Interviewer: The target is an IST1-like protein from rosids, possibly a single domain of it, and the binder is a nanobody.

Target sequence: MGKKLDYLLGRSFKISKLKTLVNLAISRLAVLKNQRQVRCSHARTDVIQLLNLGHQEPALLRVEYVIKEQNMLDVFLMIEAYCHLLIERITLFQNKECPDELKEAVSSLIFATSRCGGFPELQQIREMFVSRFGKEFAARAAELQNNCGVNLKARI

Starting nanobody: QVQLQESGGGLVQAGDSLRLSCTTSGSSVVILFMGWFRQAPGEEREFGASISINGSTNYADSVKGRFTISRDNAKNTVYLQMNSLKAEDTAVYYCAAKRPSFRRPLSSYDYWGQGTQVTVSS

Here is the predicted structure of the unmutated complex.
């Protein structure tokens, strides 16, 4: 009895679990973005107030904080965009190999866990991808993000 | 590889409106921001407007209230609606795209169009 149930659940469970986790991640992103947007807005106001009081050095330090918060908002935008792409193309995961058109999304989400604390759904998504595609795929994902030559060329 | 093609530039009179379009083609990659920049003769290229992948917009102070950036995802096209045009708006307008990056700091845009001329006469 348990072996027949494992057959049925094992074949369809991973795709349905992934879809559930990705939808939960999208819901958490809404909360995380709102928290960061509020912090960023307050920090910008602080910068203006410090400058109005003539406190240039504290204002410059506060600008660094604003930049860090804005960078994190950009990361959340990226994670959200990839999550939506996964939902749209979820049936491509029926194949064992990572779909070519989703390799960037999968790779980026694996890497993004290193940038995001307090995001358990993203961590679980990463674990599913590592289990499905292997540790070597995950290691290459980190390498590709660090070696994005298109970005380096555009800056030069 | 992403390619950007601007259109809609031309010669107009002060006070007129003009709408620029930027169509994205090439490989299917995620674009985090689309932006419009402009460069007057002898000047450095300057930021005009941007739109994020989820629709959030940002504007330079010099164009705020007159320019509106928008996007049609089905057509892979970004628009810049320019109202109440002034002679100071005369420039080559460039469409640009920024890919996701985990690197710091906020980086420059990765892909650029060829530009479209906007000339505003009195």
């Amino acid at each position: 009895m348990g072996k027949k149930l494992d057959y049925l659940l094992g074949r369809s469970f991973k795709i349905s679990k992934l879809k559930t986790l990705v939808n939960l991640a999208i819901s958490r992103l809404a909360v995380l973005k709102n928290q960061r947007q509020v912090r960023c807005s307050h920090a910008r106001t602080d910068v203006i107030q410090l400058l109005n009081l003539g406190h240039q050095e504290p204002a410059l330090l506060r600008v660094e904080y604003v930049i860090k918060e804005q960078n994190m908002l950009d990361v959340f935008l990226m994670i959200e965009a990839y999550c939506h792409l996964l939902i749209e193309r979820i049936t491509l995961f029926q194949n064992k190999e990572c779909p070519d058109e989703l390799k960037e999304a999968v790779s980026s989400l694996i890497f993004a866990t290193s940038r995001c604390g307090g995001f358990p759904e993203l961590q679980q998504i990463r674990e599913m991808f590592v289990s499905r595609f292997g540790k070597e795929f995950a290691a290459r994902a980190a390498e590709l993000q660090n070696n994005c030559g298109v970005n380096l060329k555009a800056r030069i | 590889q992403v390619q950007l093609q601007e259109s809609g530039g031309g010669l107009v009179q002060a006070g007129d409106s003009l709408r620029l379009s930027c169509t994205t083609s090439g490989s299917s990659v995620v674009i985090l921001f689309m932006g419009w920049f402009r460069q007057a003769p002898g000047e450095e290229r300057e930021f005009g407007a941007s739109i994020s992948i989820n629709g959030s917009t940002n504007y330079a102070d010099s164009v705020k209230g007159r320019f509106t950036i928008s996007r049609d995802n089905a057509k892979n096209t970004v628009y810049l609606q320019m109202n109440s045009l002034k002679a100071e708006d005369t420039a080559v307008y460039y469409c640009a795209a920024k890919r996701p990056s985990f690197r710091r700091p906020l980086s420059s845009y990765d892909y650029w169009g060829q530009g479209t001329q906007v000339t505003v006469s009195s």

Where do they meet?

Designer: On a mostly helical surface of the target, where hydrophobic Val75, Leu77, Met78 and Phe111 are accompanied by acidic Asp74, Glu80 and Glu104. Numbering runs sequentially along each chain, without an antibody scheme. All structures and binding effects here come from calculation, not measurement.

Interviewer: How does the first candidate, p.Leu32Ala + p.Leu106Val + p.Tyr111Trp, fare?

Designer: In the binder, CDR1 Leu32 rests against target Leu77 and Met78, CDR3 Leu106 meets target Asn71, and CDR3 Tyr111 has no steady partner. The set is computed to be unfavorable against the template, meaning the best design so far. No reliable binding arrangement emerges. Shortening the leucines may cost packing, but the three effects are not separated.

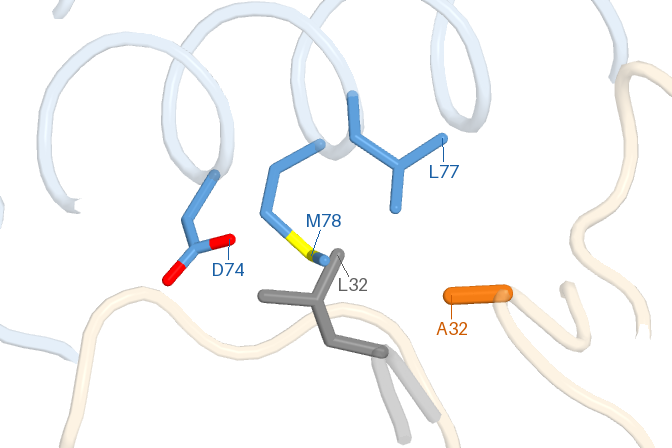
Binder p.Leu32Ala, with the old side chain gray, the new one orange, and target Asp74, Leu77 and Met78 blue. Throughout, dashed lines are the polar contacts of just the one model drawn; the text follows the consensus of the predictions, so the two can differ.

Interviewer: What about p.Val30Pro + p.Phe102Tyr?

Designer: CDR1 Val30 touches target Tyr82, while CDR3 Phe102 sits among target Val75, Met78, Ser108, Phe111 and Ala112. The calculation disfavors the pair and cannot place the binder with confidence. A hydroxyl may suit that largely nonpolar pocket poorly, or proline may distort CDR1.

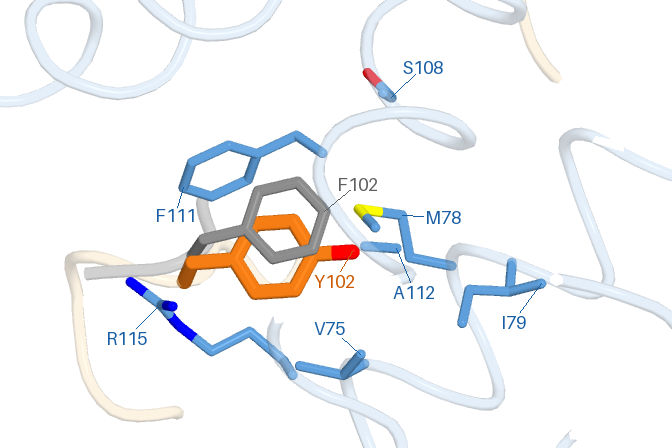
Binder p.Phe102Tyr among target Val75, Met78, Ser108, Phe111 and Ala112.

Interviewer: And p.Tyr111Trp alone?

Designer: Binder Tyr111 makes no lasting contact with the target. The mutation is expected to hurt, and leaves the placement uncertain, which the contacts do not explain. The first candidate's result therefore need not come from shortening its leucines.

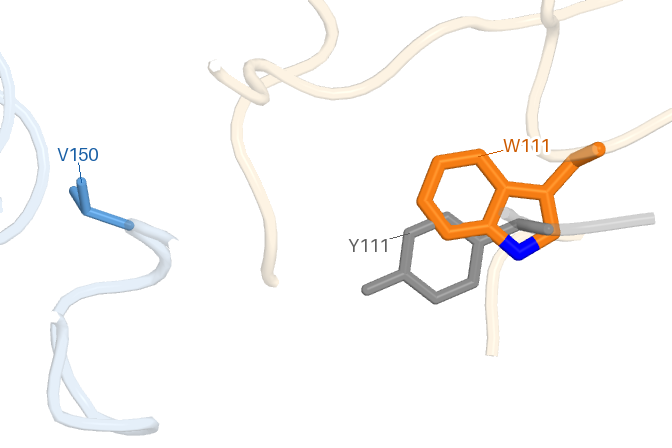
Binder p.Tyr111Trp shown with target Val150.

Interviewer: What does p.Phe33Tyr do?

Designer: CDR1 Phe33 only grazes target Asp74 and Leu77. The mutation is computed to be favorable and enters the template. Tyrosine settles against both residues and hydrogen-bonds to Asp74. Its hydroxyl probably gives the carboxylate a partner while the ring supplies nonpolar contact.

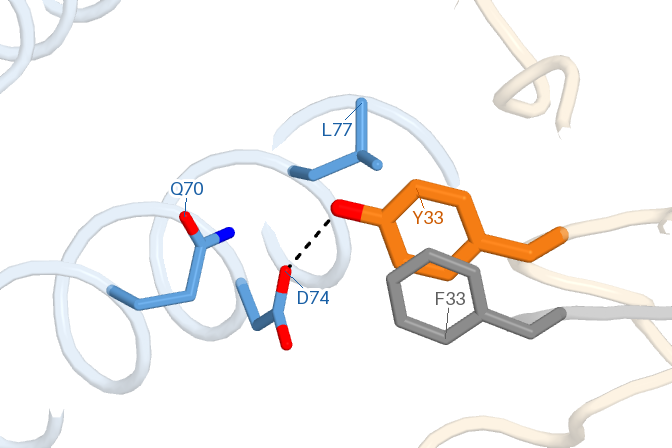
Binder p.Phe33Tyr beside target Gln70, Asp74 and Leu77.

Interviewer: And p.Tyr33Val at that position?

Designer: Binder Tyr33 has that hydrogen bond and packing. Valine is strongly disfavored by the calculation, with no dependable pose. It likely lacks the reach, and its side chain cannot donate a hydrogen bond.

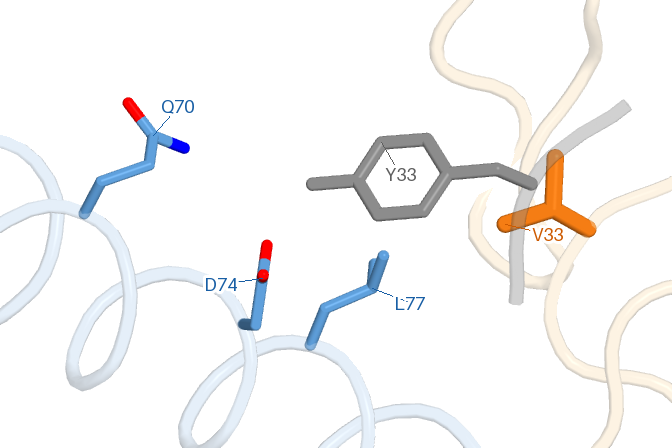
Binder p.Tyr33Val beside target Gln70, Asp74 and Leu77.

Interviewer: How about p.Ser52Met?

Designer: CDR2 Ser52 brushes target Leu77. Methionine is expected to hurt considerably. The modelled complex becomes uncertain, perhaps because a long side chain has too little room here, even beside a hydrophobic neighbor.

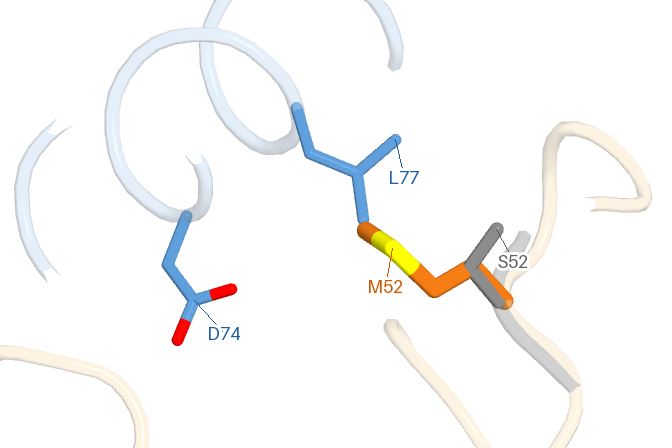
Binder p.Ser52Met, overlaid on the earlier design's pose, with target Asp74 and Leu77.

Interviewer: What happens with p.Arg104Gly + p.Pro105Phe?

Designer: In CDR3, Arg104 has no stable target contact, and Pro105 just reaches target Asn71. The calculation strongly favors this candidate, which becomes the template. Binder Phe105 lies against target Gln70 and Asp74, and its backbone hydrogen-bonds to Asn71. Binder Gly104 skims target Asn71 and Asp74. Elsewhere, binder Phe102 gains contact with target Arg115, while binder Lys98 loses a salt bridge to target Asp74. A freer backbone may let the new ring lie along the helix, though neither mutation can take sole credit.

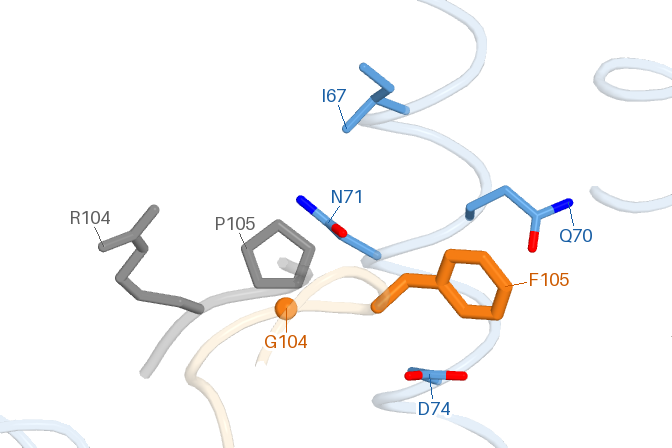
Binder p.Arg104Gly + p.Pro105Phe with target Ile67, Gln70, Asn71 and Asp74.

Interviewer: How does p.Tyr33Thr + p.Phe105Met compare?

Designer: Both binder rings contact target Asp74, with Tyr33 hydrogen-bonding to it and Phe105 also engaging target Gln70 and Asn71. Replacing them is computed to be highly unfavorable, and no convincing complex results. Threonine's hydroxyl may fall short of the aspartate, and methionine lacks a flat face for packing.

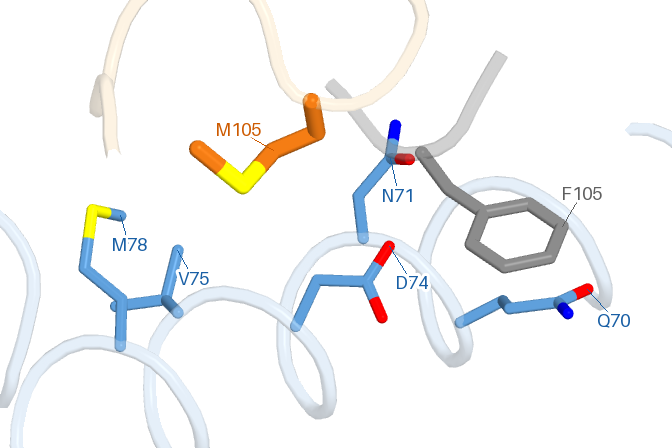
Binder p.Phe105Met near target Gln70, Asn71, Asp74, Val75 and Met78.

Interviewer: And p.Tyr33Phe + p.Phe102Tyr + p.Phe105Ile?

Designer: Binder Tyr33 and Phe105 meet target Asp74, while binder Phe102 fills its pocket, here including target Arg115 and Gln145. This combination is expected to hurt greatly, and its pose is unresolved. Removing a bonded hydroxyl, adding one in a nonpolar pocket and losing a ring could each contribute.

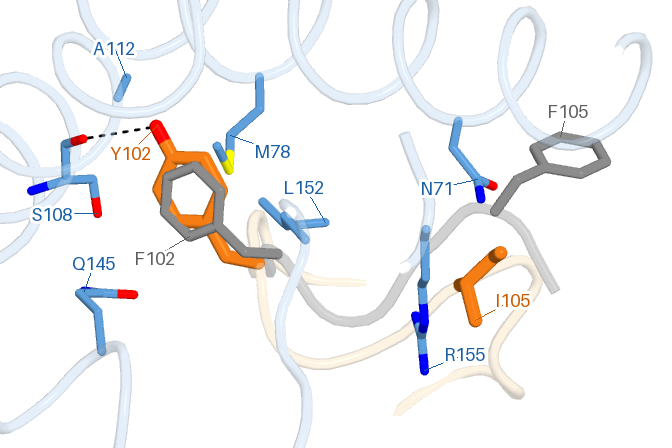
Binder p.Phe102Tyr + p.Phe105Ile with target Asn71, Met78, Ser108, Ala112 and Gln145.

Interviewer: What about p.Phe102Leu by itself?

Designer: Binder Phe102 contacts target Val75, Met78, Ser108, Phe111, Ala112, Arg115 and Gln145. Leucine is heavily disfavored by the calculation. It keeps most of those neighbors and makes a backbone hydrogen bond to target Arg115, but loses target Ser108. The binder shifts, and its Phe105 leaves target Gln70. Hydrophobicity alone seems insufficient: the pocket probably needs the ring's size and shape.

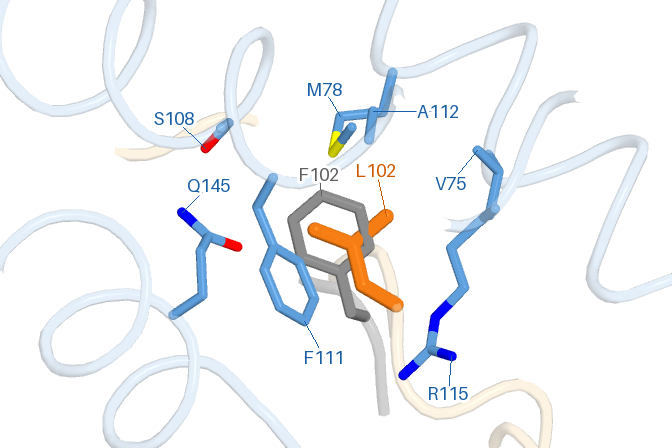
Binder p.Phe102Leu among target Val75, Met78, Ser108, Phe111 and Arg115.

Interviewer: What comes of p.Val30Thr + p.Phe102Leu?

Designer: Binder Val30 leans on target Tyr82, and binder Phe102 occupies the pocket. The pair is computed to be very unfavorable. Binder Thr30 hydrogen-bonds to target Tyr82 and Glu104, and binder Lys98 and Arg103 gain polar links to target Asp74 and Asn146, respectively. Yet the pose moves, leucine touches less of the pocket, and binder Pro100 and Phe105 lose target Tyr82 and Gln70. The extra polar contacts apparently cannot repay the lost packing.

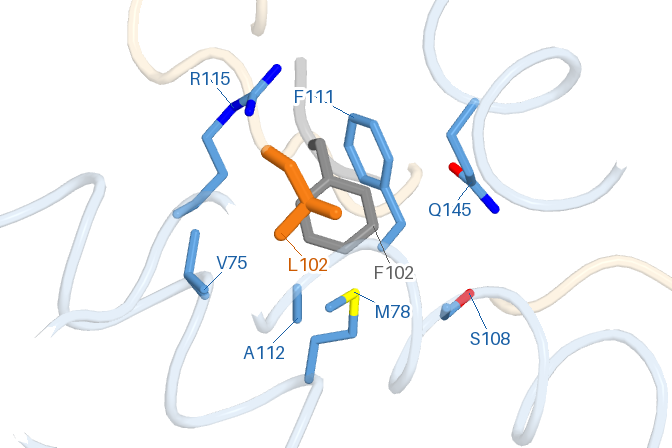
Binder p.Phe102Leu with target Val75, Met78, Phe111, Ala112 and Gln145.

Interviewer: How does p.Arg103Gly + p.Phe105Pro do?

Designer: In CDR3, Arg103 touches target Cys148, and Phe105 engages target Gln70, Asn71 and Asp74. The calculation disfavors this candidate by a wide margin. In a shifted pose, glycine merely grazes target Asn151, proline skims target Asn71 and Ala154, and binder Phe102 loses target Arg115. Proline removes both the aromatic ring and the backbone NH, which may unseat the loop, although glycine could contribute too.

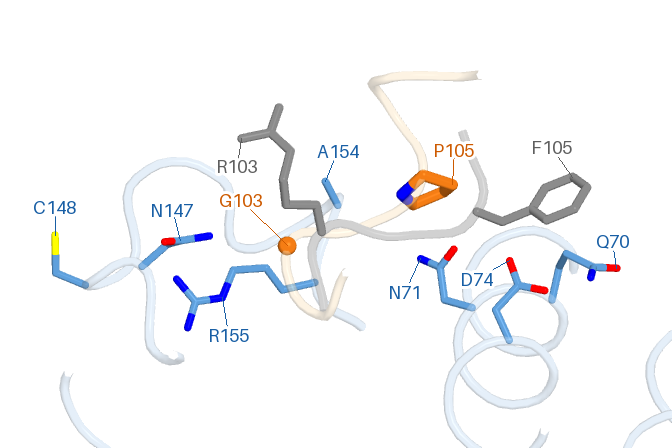
Binder p.Arg103Gly + p.Phe105Pro with target Gln70, Asn71, Asp74, Cys148 and Ala154.

Interviewer: And p.Tyr33Val + p.Phe105Leu?

Designer: These replace the two binder rings that meet target Asp74. Together they are expected to hurt badly, and no trustworthy placement appears. Valine at position 33 carries a large penalty in an earlier template, so leucine's own effect is unclear.

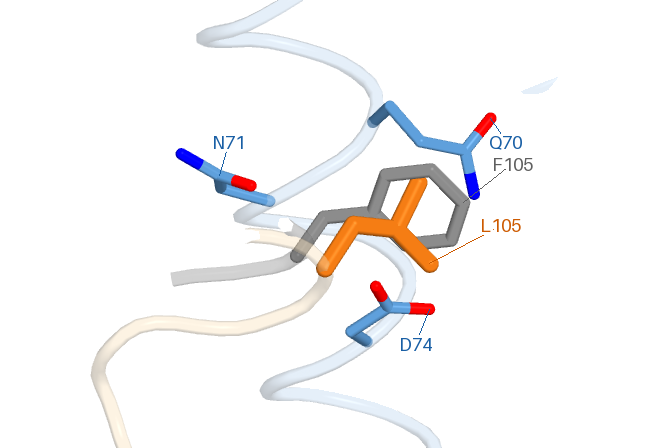
Binder p.Phe105Leu beside target Gln70, Asn71 and Asp74.

Interviewer: What about p.Ile53Phe + p.Ser101Thr + p.Ser108Ala?

Designer: CDR2 Ile53 contacts target Leu77 and Ala81. In CDR3, Ser101 brushes target Met78, and the binder's own Ser108 has no steady partner. The set is expected to help and joins the template. Binder Phe53 spans target Glu80, Ala81 and His84, and binder Arg103 gains target Gly149. Binder Thr101 and Ala108 add no contacts. The broader ring covering more helix is a plausible reason, but no candidate isolates it.

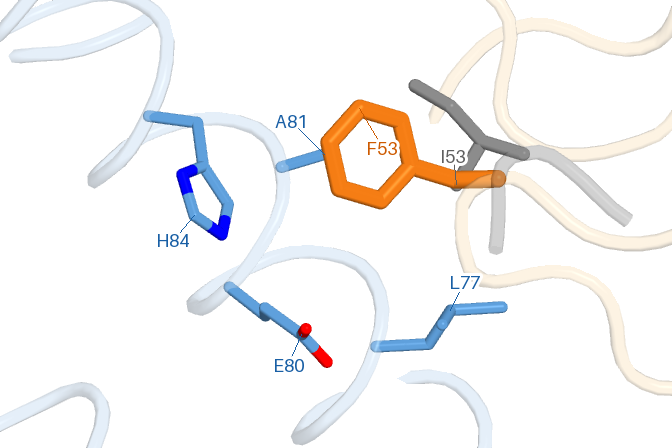
Binder p.Ile53Phe with target Leu77, Glu80, Ala81 and His84.

Interviewer: How does p.Ser52Tyr + p.Phe102Leu fare?

Designer: Binder Ser52 now rests against target Leu77, and binder Phe102 remains in its pocket. The pair is computed to be strongly unfavorable, with no well-defined pose. Leucine is already costly alone, and tyrosine may crowd position 52, as suspected for methionine.

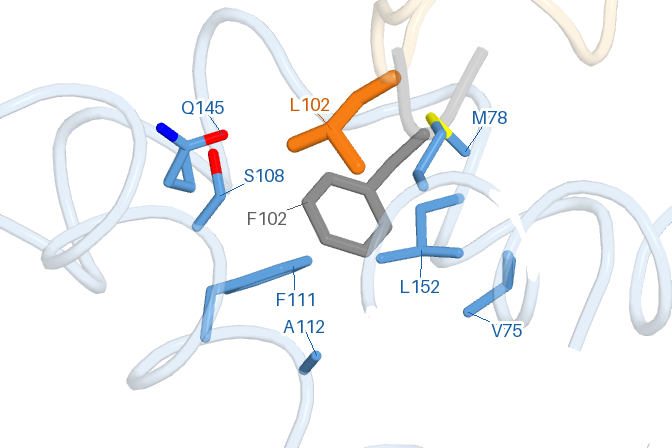
Binder p.Phe102Leu among target Val75, Met78, Ser108, Phe111 and Ala112.

Interviewer: Which design is best overall?

Designer: The one carrying p.Phe33Tyr + p.Ile53Phe + p.Ser101Thr + p.Arg104Gly + p.Pro105Phe + p.Ser108Ala. The calculation strongly favors it over the start and predicts its interface with confidence.

Final nanobody: QVQLQESGGGLVQAGDSLRLSCTTSGSSVVILYMGWFRQAPGEEREFGASISFNGSTNYADSVKGRFTISRDNAKNTVYLQMNSLKAEDTAVYYCAAKRPTFRGFLSAYDYWGQGTQVTVSS

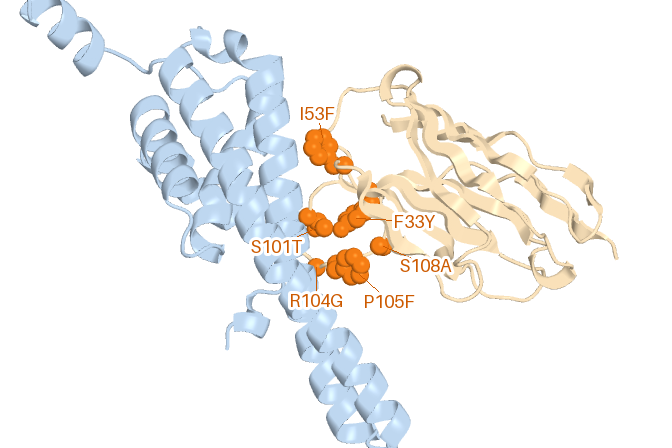
The whole final complex, with the target pale blue, the binder pale orange and side chains that differ from the start as orange spheres.

Interviewer: So what does this target want from a binder?

Designer: The predictions favor aromatic side chains against its helices. The clearest cases are binder Phe102, in the pocket around target Met78 and Phe111, and binder Tyr33, hydrogen-bonded to target Asp74. Binder Phe105 after Gly104, lying against target Gln70 and Asp74, is also favored, as is binder Phe53 over target Ala81 and His84, though both rest on combined mutations. In support, binder Val30, Leu32 and Pro100 cover target Leu77, Met78 and Tyr82, and binder Arg99 forms a salt bridge with target Glu104.

On the binder, the predictions argue against bulk at 52, short side chains at 33, leucine at 102 and tryptophan at 111. They favor keeping the rings seated over adding hydrogen bonds at the expense of that fit.